# Residue replacements in a minibinder against the flagellar chaperone FliS

The target was the flagellar secretion chaperone FliS from an unclassified Candidatus Riflebacteria organism, and the design was an 87-residue minibinder.

Target sequence: MNNPYNQKAAYRKTQVETASPEALILMLYDGALRFIGQAEIAFEEKNIEQISNLLLRIQAIFAELMTALDKEKGGEIAVNLERLYVFFLEKLGDANIKKDVAPLLEIKPLIQNLRNTWEMAMQRHQNSAPAAPPRPRLNVAV

Starting binder sequence: MESKKERKERKKEQLERLEELYELAVEEAGEVGDEDMERFLKLLKPFIKSIRKFAEDSDDDEYFEILYKAAEQMLETLIERLRKKRR

Modelled complex:
């Protein structure tokens, strides 16, 4: 039975219902990195309109990440992380104003590093919930 | 499991490593003359200090490890990129 009786719907429902704050933040970072990749292509093609659209979308994602920061609970760490996000917003603006990919390429690996940190945080949540003391599964003693 | 004393010593070593990496990154940025990275490092310094304060004020060692890795990975990436710029 453990097969998915509506695997597609079950996957989506489970993902939504079990998403931690770290998982939601990770989804935003992944979206930003996808748009960064598309922006790099738009720069290669000299597609000015697409460059502007993609850079604005990336900026909107970082604005959302800043709004999601809980400065009351995160304290100085959240305030300082917000300052790093402001730096990213400035470099994205520079790239758009100058139509220069270099500022984007400089922040891309920093954004990737932060994304990887949130992935670790998400894995911590998935790993730190001990299964209720592992029942010997139907006495499947191994 | 790691004892309370071992966890405290490990966190102390990790914070010392962050400070060493930070000083190295600042040196590398100054030798390259990369003003944007120097500005980014100035923003990163108070983030690192707040990680130290968190380690002093909280027992959430798992969250400390996440914060430590964030800072460590960013510093290592910056150092590697700055060294590539030096030729």
């Amino acid at each position: 039975m453990n097969n998915p009786y509506n695997q597609k719907a079950a996957y989506r429902k489970t993902q939504v219902e079990t998403a931690s704050p770290e998982a939601l933040i990770l989804m935003l970072y992944d979206g930003a990195l996808r748009f960064i990749g598309q922006a790099e292509i738009a720069f290669e093609e000299k597609n000015i309109e697409q460059i502007s659209n993609l850079l604005l979308r990336i900026q909107a994602i970082f604005a959302e990440l800043m709004t999601a920061l809980d400065k009351e609970k995160g304290g100085e760490i959240a305030v300082n992380l917000e300052r790093l996000y402001v730096f990213f917003l400035e470099k994205l603006g520079d790239a758009n104003i100058k139509k220069d990919v270099a500022p984007l390429l400089e922040i891309k690996p920093l954004i990737q590093n932060l994304r990887n940190t949130w992935e670790m945080a998400m894995q911590r949540h998935q790993n730190s919930a001990p299964a209720a003391p592992p029942r010997p599964r139907l006495n499947v003693a191994v | 499991m790691e004892s309370k004393k071992e966890r405290k010593e490990r966190k102390k070593e990790q914070l010392e490593r962050l400070e060493e990496l930070y000083e190295l990154a600042v040196e590398e940025a100054g030798e390259v003359g990369d003003e944007d990275m120097e500005r980014f490092l100035k923003l990163l310094k108070p983030f690192i200090k707040s990680i130290r304060k968190f380690a002093e004020d909280s027992d959430d060692d798992e969250y400390f490890e996440i914060l430590y890795k964030a800072a460590e990975q960013m510093l290592e990436t910056l150092i590697e990129r700055l060294r590539k710029k030096r030729r």

Binder helices 2 and 3 lay against a largely helical site. Its hydrophobic portion included target I77, L84, F87, F88, L110 and L114, bordered by charged target residues such as E76, E90, K91, E106 and R124.

All structures and effects described here are model-based predictions, and none was tested experimentally. Each trial was compared with the reference, the best design up to that point. Residues belong to the binder unless assigned to the target.

## Trial 1: F40W

F40, on helix 2, packed against target L84, F87, F88 and L110. With F40W, the predicted grip on the target loosened sharply, and the starting design remained the reference. No reliable binding arrangement emerged, probably because the larger indole ring did not fit among these hydrophobic side chains.

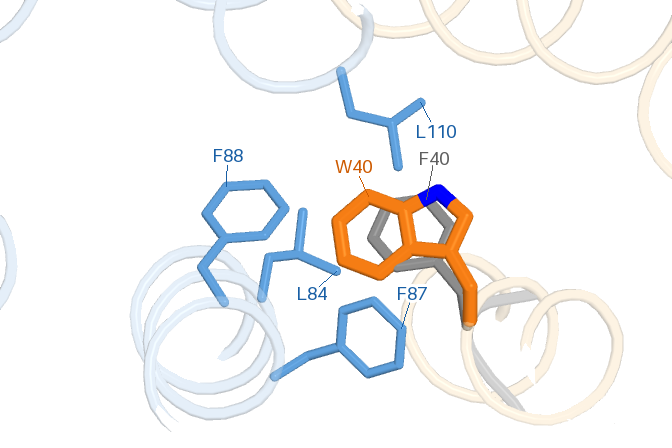
F40W overlaid on the earlier design's pose near target L84, F87, F88 and L110, with the old side chain gray, the new one orange and target residues blue. Here and below, any dashes link polar atoms that lie close in one sampled model; only those that persist from model to model count as bonds in the text.

## Trial 2: R17L

R17, on helix 1, had no persistent target contact. The modelled interaction was essentially undisturbed by R17L, which was not retained. Leucine likewise stayed off the interface. A salt bridge between E62 and target R124 disappeared, apparently at little cost.

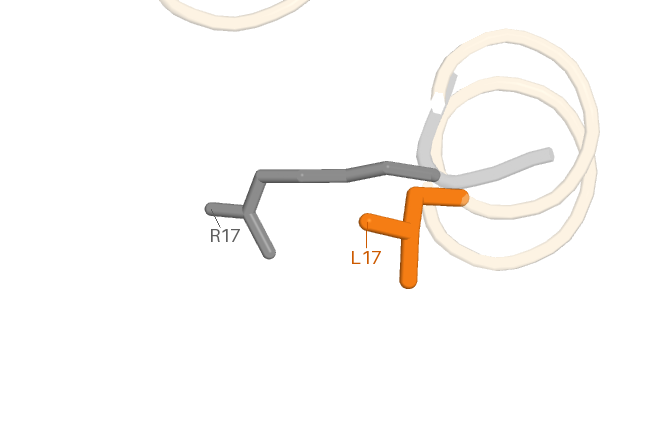
R17L, with no target residue near enough to be shown.

## Trial 3: L43M/K69V

L43, on helix 2, rested against target F87, and K69, on helix 3, against target M120. The L43M/K69V variant greatly reduced predicted binding and was discarded. The binder could not be placed with confidence. Methionine may have fitted poorly, or the short, β-branched valine may have lost reach and helix stability, but this trial could not separate them.

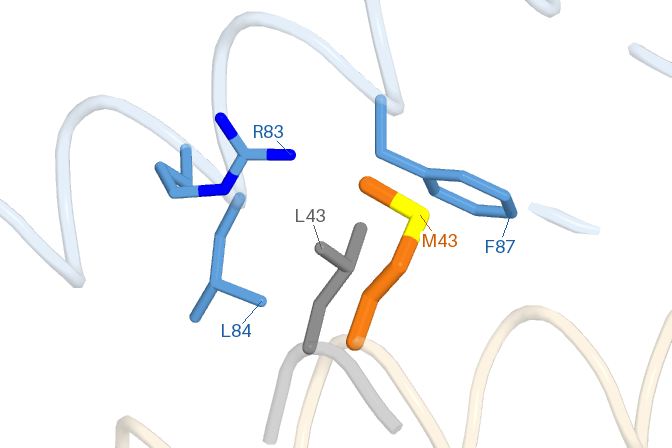
L43M beside target R83, L84 and F87.

## Trial 4: P46G/I66T

P46, on helix 2, formed a backbone hydrogen bond to target N80, while I66, on helix 3, contacted target A121. Together, P46G/I66T helped predicted binding substantially, and this variant became the reference.

G46 kept the hydrogen bond, and T66 touched target W118 as well as A121. L43 gained packing on target R83 and F47 on target L84, although D60 and E62 lost their salt bridges to target R124. Removing the proline ring may have let helix 2 settle more closely, but neither replacement could be credited individually.

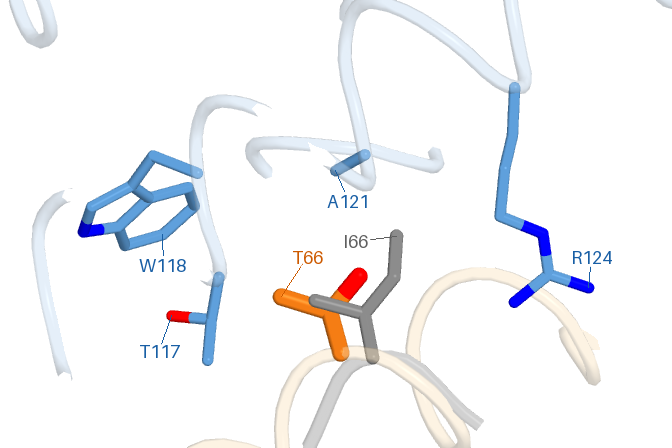
I66T among target T117, W118, A121 and R124.

## Trial 5: F40W

In the new reference, F40 still contacted target L84, F87, F88 and L110. The modelled grip of the F40W variant was again far looser, and phenylalanine was kept. Once more no dependable pose was found, suggesting that the changes at positions 46 and 66 had made no room for tryptophan.

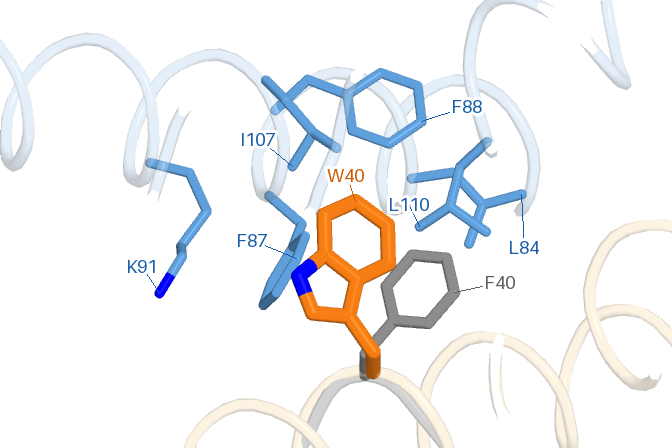
F40W overlaid on the earlier design's pose near target L84, F87, F88 and L110.

## Trial 6: Y63A

Y63, on helix 3, only grazed target I77. Y63A severely undermined the predicted interaction and was rejected. Alanine made no lasting target contact, T66 lost target W118, and M37 gained packing on target E106. These small changes did not explain so large an effect; the tyrosine ring may have supported the binder's own fold.

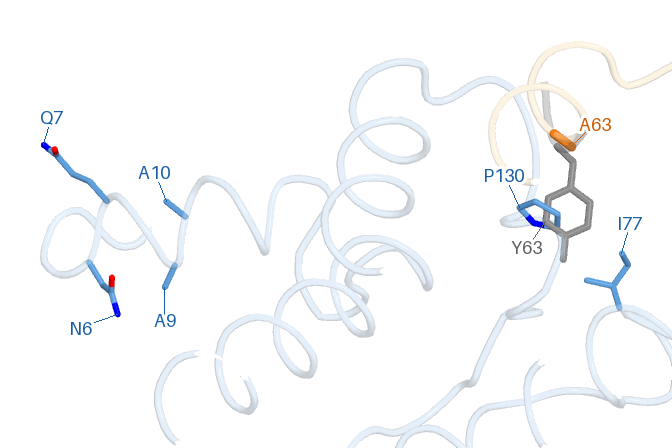
Y63A with nearby target residues, including N6, Q7, I77 and P130.

## Trial 7: L78N

L78, on helix 3, lay against target L110. Relative to the reference, L78N reduced computed binding drastically and was not adopted. The complex no longer had a well-defined pose. Burying a polar amide against leucine would probably cost hydration without supplying a hydrogen-bond partner.

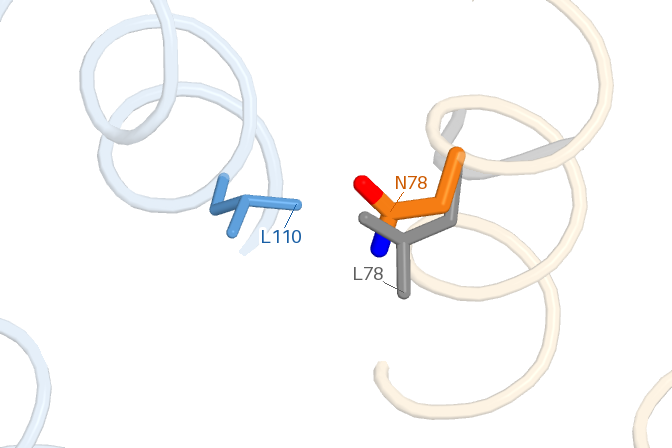
L78N next to target L110.

## Trial 8: D36S

D36, on helix 2, formed a salt bridge with target K91 but also sat near the negatively charged target D94 and E106. D36S helped predicted binding and was carried into the reference. Serine hydrogen-bonded to both target K91 and E106. A neutral hydroxyl, able to donate and accept hydrogen bonds, likely suited this mixed-charge patch, and relief from repulsion apparently outweighed the lost salt bridge.

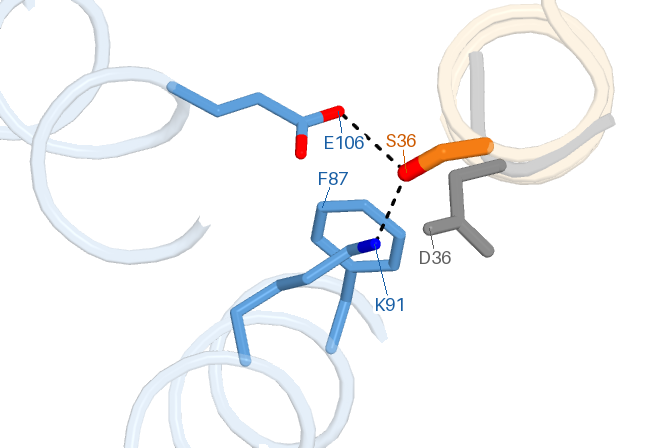
D36S near target F87, K91 and E106.

## Trial 9: M74S

M74, on helix 3, packed against target L110 and L114. The expected grip loosened greatly with M74S, so methionine stayed. Serine made only marginal contact with target L110 and N113, and F40 lost target F88. A new hydrogen bond from S50 to target N80 did not compensate, presumably because the small polar side chain left a hydrophobic space unfilled.

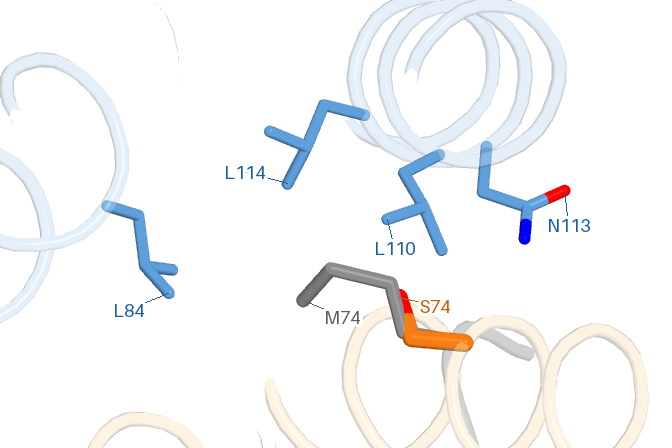
M74S facing target L84, L110, N113 and L114.

## Trial 10: L67P

L67, on helix 3, contacted target I77. The modelled interaction was reinforced by L67P, which joined the reference.

Proline still touched target I77, and I51 now did so too. Y63 gained packing on target G74 and a hydrogen bond to its backbone. G46 and Q73 lost backbone hydrogen bonds to target N80 and N113, respectively, and T77 lost target L110. Proline usually destabilizes helices, but replacing leucine here may have allowed neighboring side chains to fit more closely.

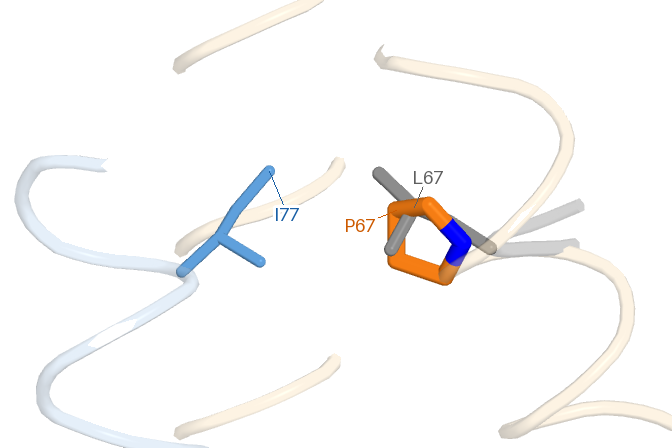
L67P against target I77.

## Trial 11: D34N/F40L

D34, in a loop, lay near the like-charged target E106, and F40 contacted target L84, F87, F88 and L110. The D34N/F40L variant reduced predicted binding and was set aside.

N34 had no stable contact, and L40 reached only target F87 and L110. M37 and F47 also lost packing, while M74 gained target L84 and the G46 and Q73 backbone hydrogen bonds returned. Incomplete filling by leucine was a plausible cause, although neither replacement was tested alone.

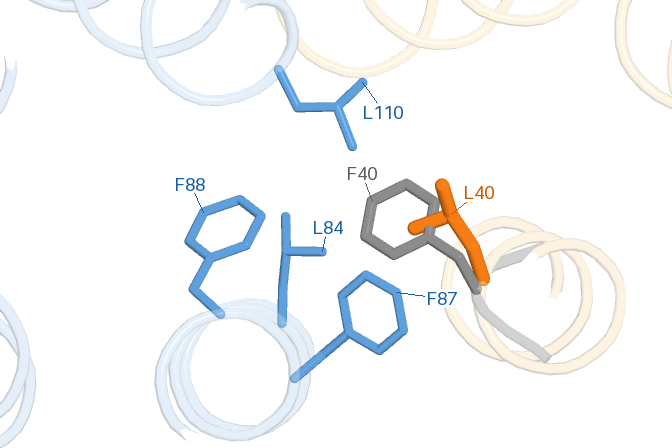
F40L amid target L84, F87, F88 and L110.

## Trial 12: E65D

E65, on helix 3, leaned against target R124. E65D did not appreciably change predicted binding, and the reference stood. The shorter aspartate scarcely reached the arginine, suggesting that this contact mattered little. Elsewhere, K53 gained a salt bridge to target E76, and Y63 lost its hydrogen bond to target G74.

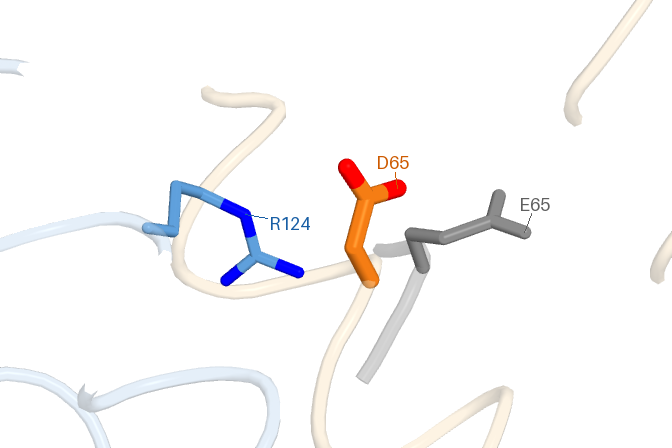
E65D beside target R124.

## Trial 13: L43M

L43 packed against target R83 and F87. With L43M alone, the computed grip loosened, and leucine was retained. Methionine touched only target F87, while F40 lost target F88 and Y63 lost its contacts with target G74. The branched leucine probably fitted this surface better than a flexible, linear chain. L43M may therefore have contributed to the loss in trial 3.

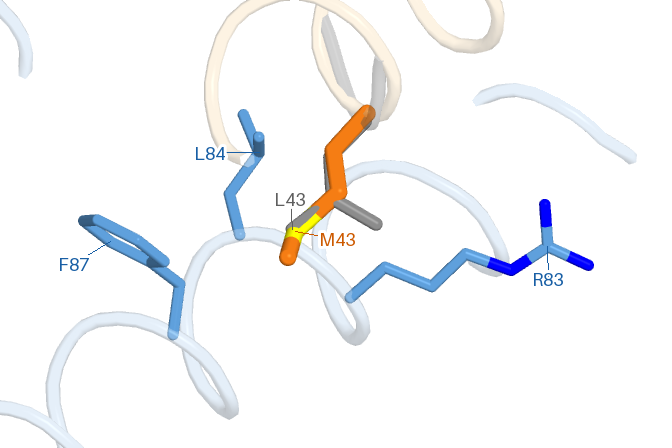
L43M alongside target R83, L84 and F87.

## Trial 14: P67H

P67 rested on target I77. P67H left the predicted interaction about as strong as before and was not carried forward.

Histidine contacted target I77 and W118 and hydrogen-bonded to the backbone of target V142, the chain's last residue. L44 and E62 gained packing and G46 regained its hydrogen bond, while Y63 lost its hydrogen bond and T66 lost target T117. The similar outcome suggested that the benefit in trial 10 did not require proline's particular geometry.

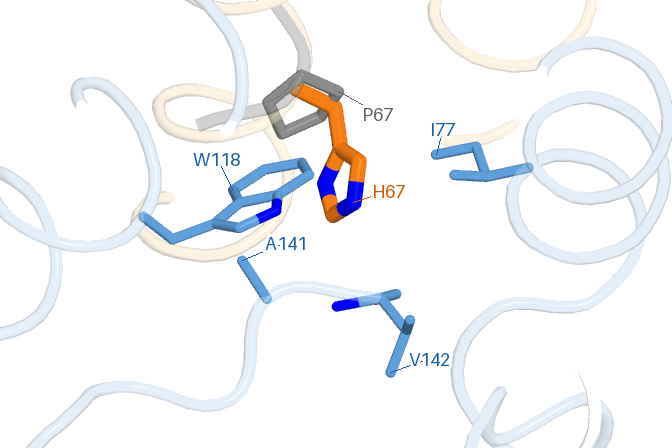
P67H near target I77, W118, A141 and V142.

## Trial 15: T66I

T66 packed against target T117 and A121 and hydrogen-bonded to target R124. Restoring isoleucine with T66I did essentially nothing to modelled binding, so threonine remained. I66 contacted target M120 and A121, perhaps trading the hydrogen bond for comparable nonpolar packing. This pointed to P46G as the main contributor in trial 4, although the background had since changed.

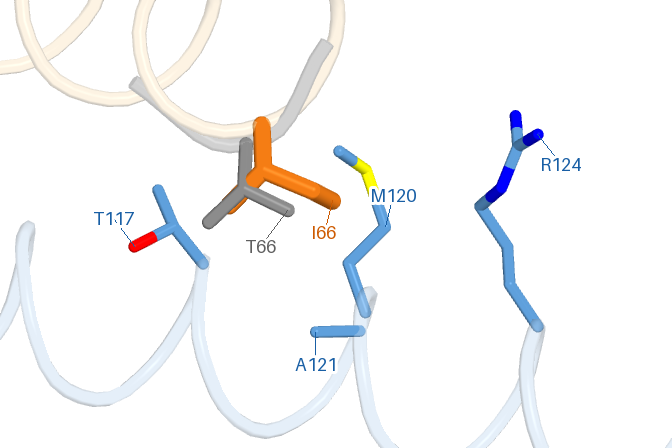
T66I among target T117, M120, A121 and R124.

## Trial 16: L43P

In the reference, L43 still lay against target R83 and F87. L43P hurt predicted binding badly and was discarded. Proline contacted target R83 and L84 but not F87. M37 also lost target F87, F40 lost target F88, and Y63 lost its hydrogen bond, despite new hydrogen bonds at Q73 and R81. Like methionine, proline probably failed to reproduce leucine's fit, and it may also have distorted helix 2.

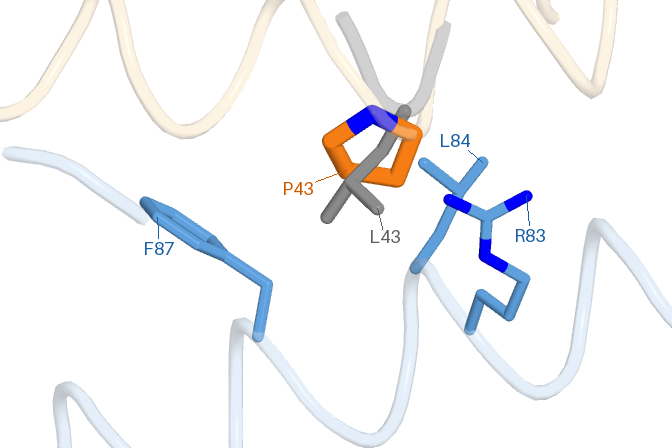
L43P near target R83, L84 and F87.

## Trial 17: E65L

E65 again lay against target R124. With E65L, the predicted grip neither tightened nor loosened appreciably, and the reference was unchanged. Leucine also packed on the arginine. Together with E65D, this suggested that neither charge nor length was important here.

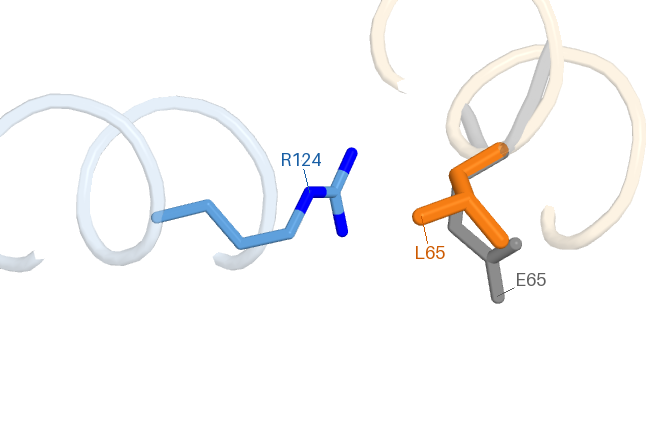
E65L against target R124.

## Final design and target preferences

The best design was the trial 10 variant, carrying D36S/P46G/I66T/L67P. It had a confidently modelled interface and was predicted to bind far better than the starting design.

Final binder sequence: MESKKERKERKKEQLERLEELYELAVEEAGEVGDESMERFLKLLKGFIKSIRKFAEDSDDDEYFETPYKAAEQMLETLIERLRKKRR

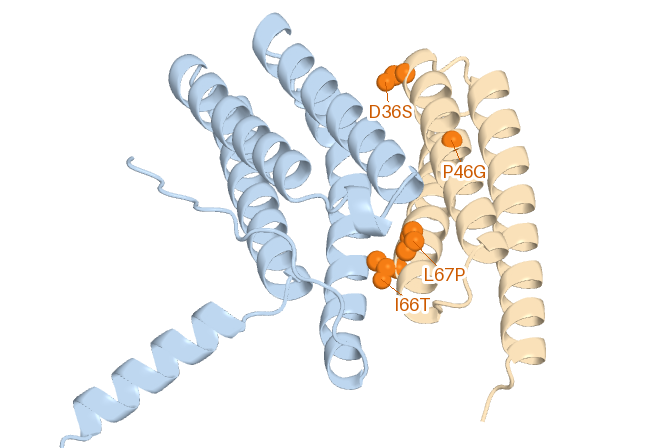
The final complex, with the target pale blue, the binder pale orange and side chains differing from the start as orange spheres.

The predictions favored a closely fitted hydrophobic center: phenylalanine at position 40 against target L84, F87, F88 and L110, leucine at 43 against target R83 and F87, methionine at 74 against target L110 and L114, and leucine at 78 against target L110. They also favored keeping tyrosine at 63, despite its sparse initial contacts.

Around this center, they favored a neutral hydroxyl at 36, between target K91 and E106, and probably glycine over proline at 46. Near target I77, proline was preferred to leucine at 67, and histidine performed comparably. Position 66 accepted threonine or isoleucine, while 17 and 65 tolerated every replacement tried.

The predictions disfavored extra bulk at 40, methionine or proline at 43, polar residues at 74 or 78, and aspartate at 36, where a salt bridge came with nearby repulsion.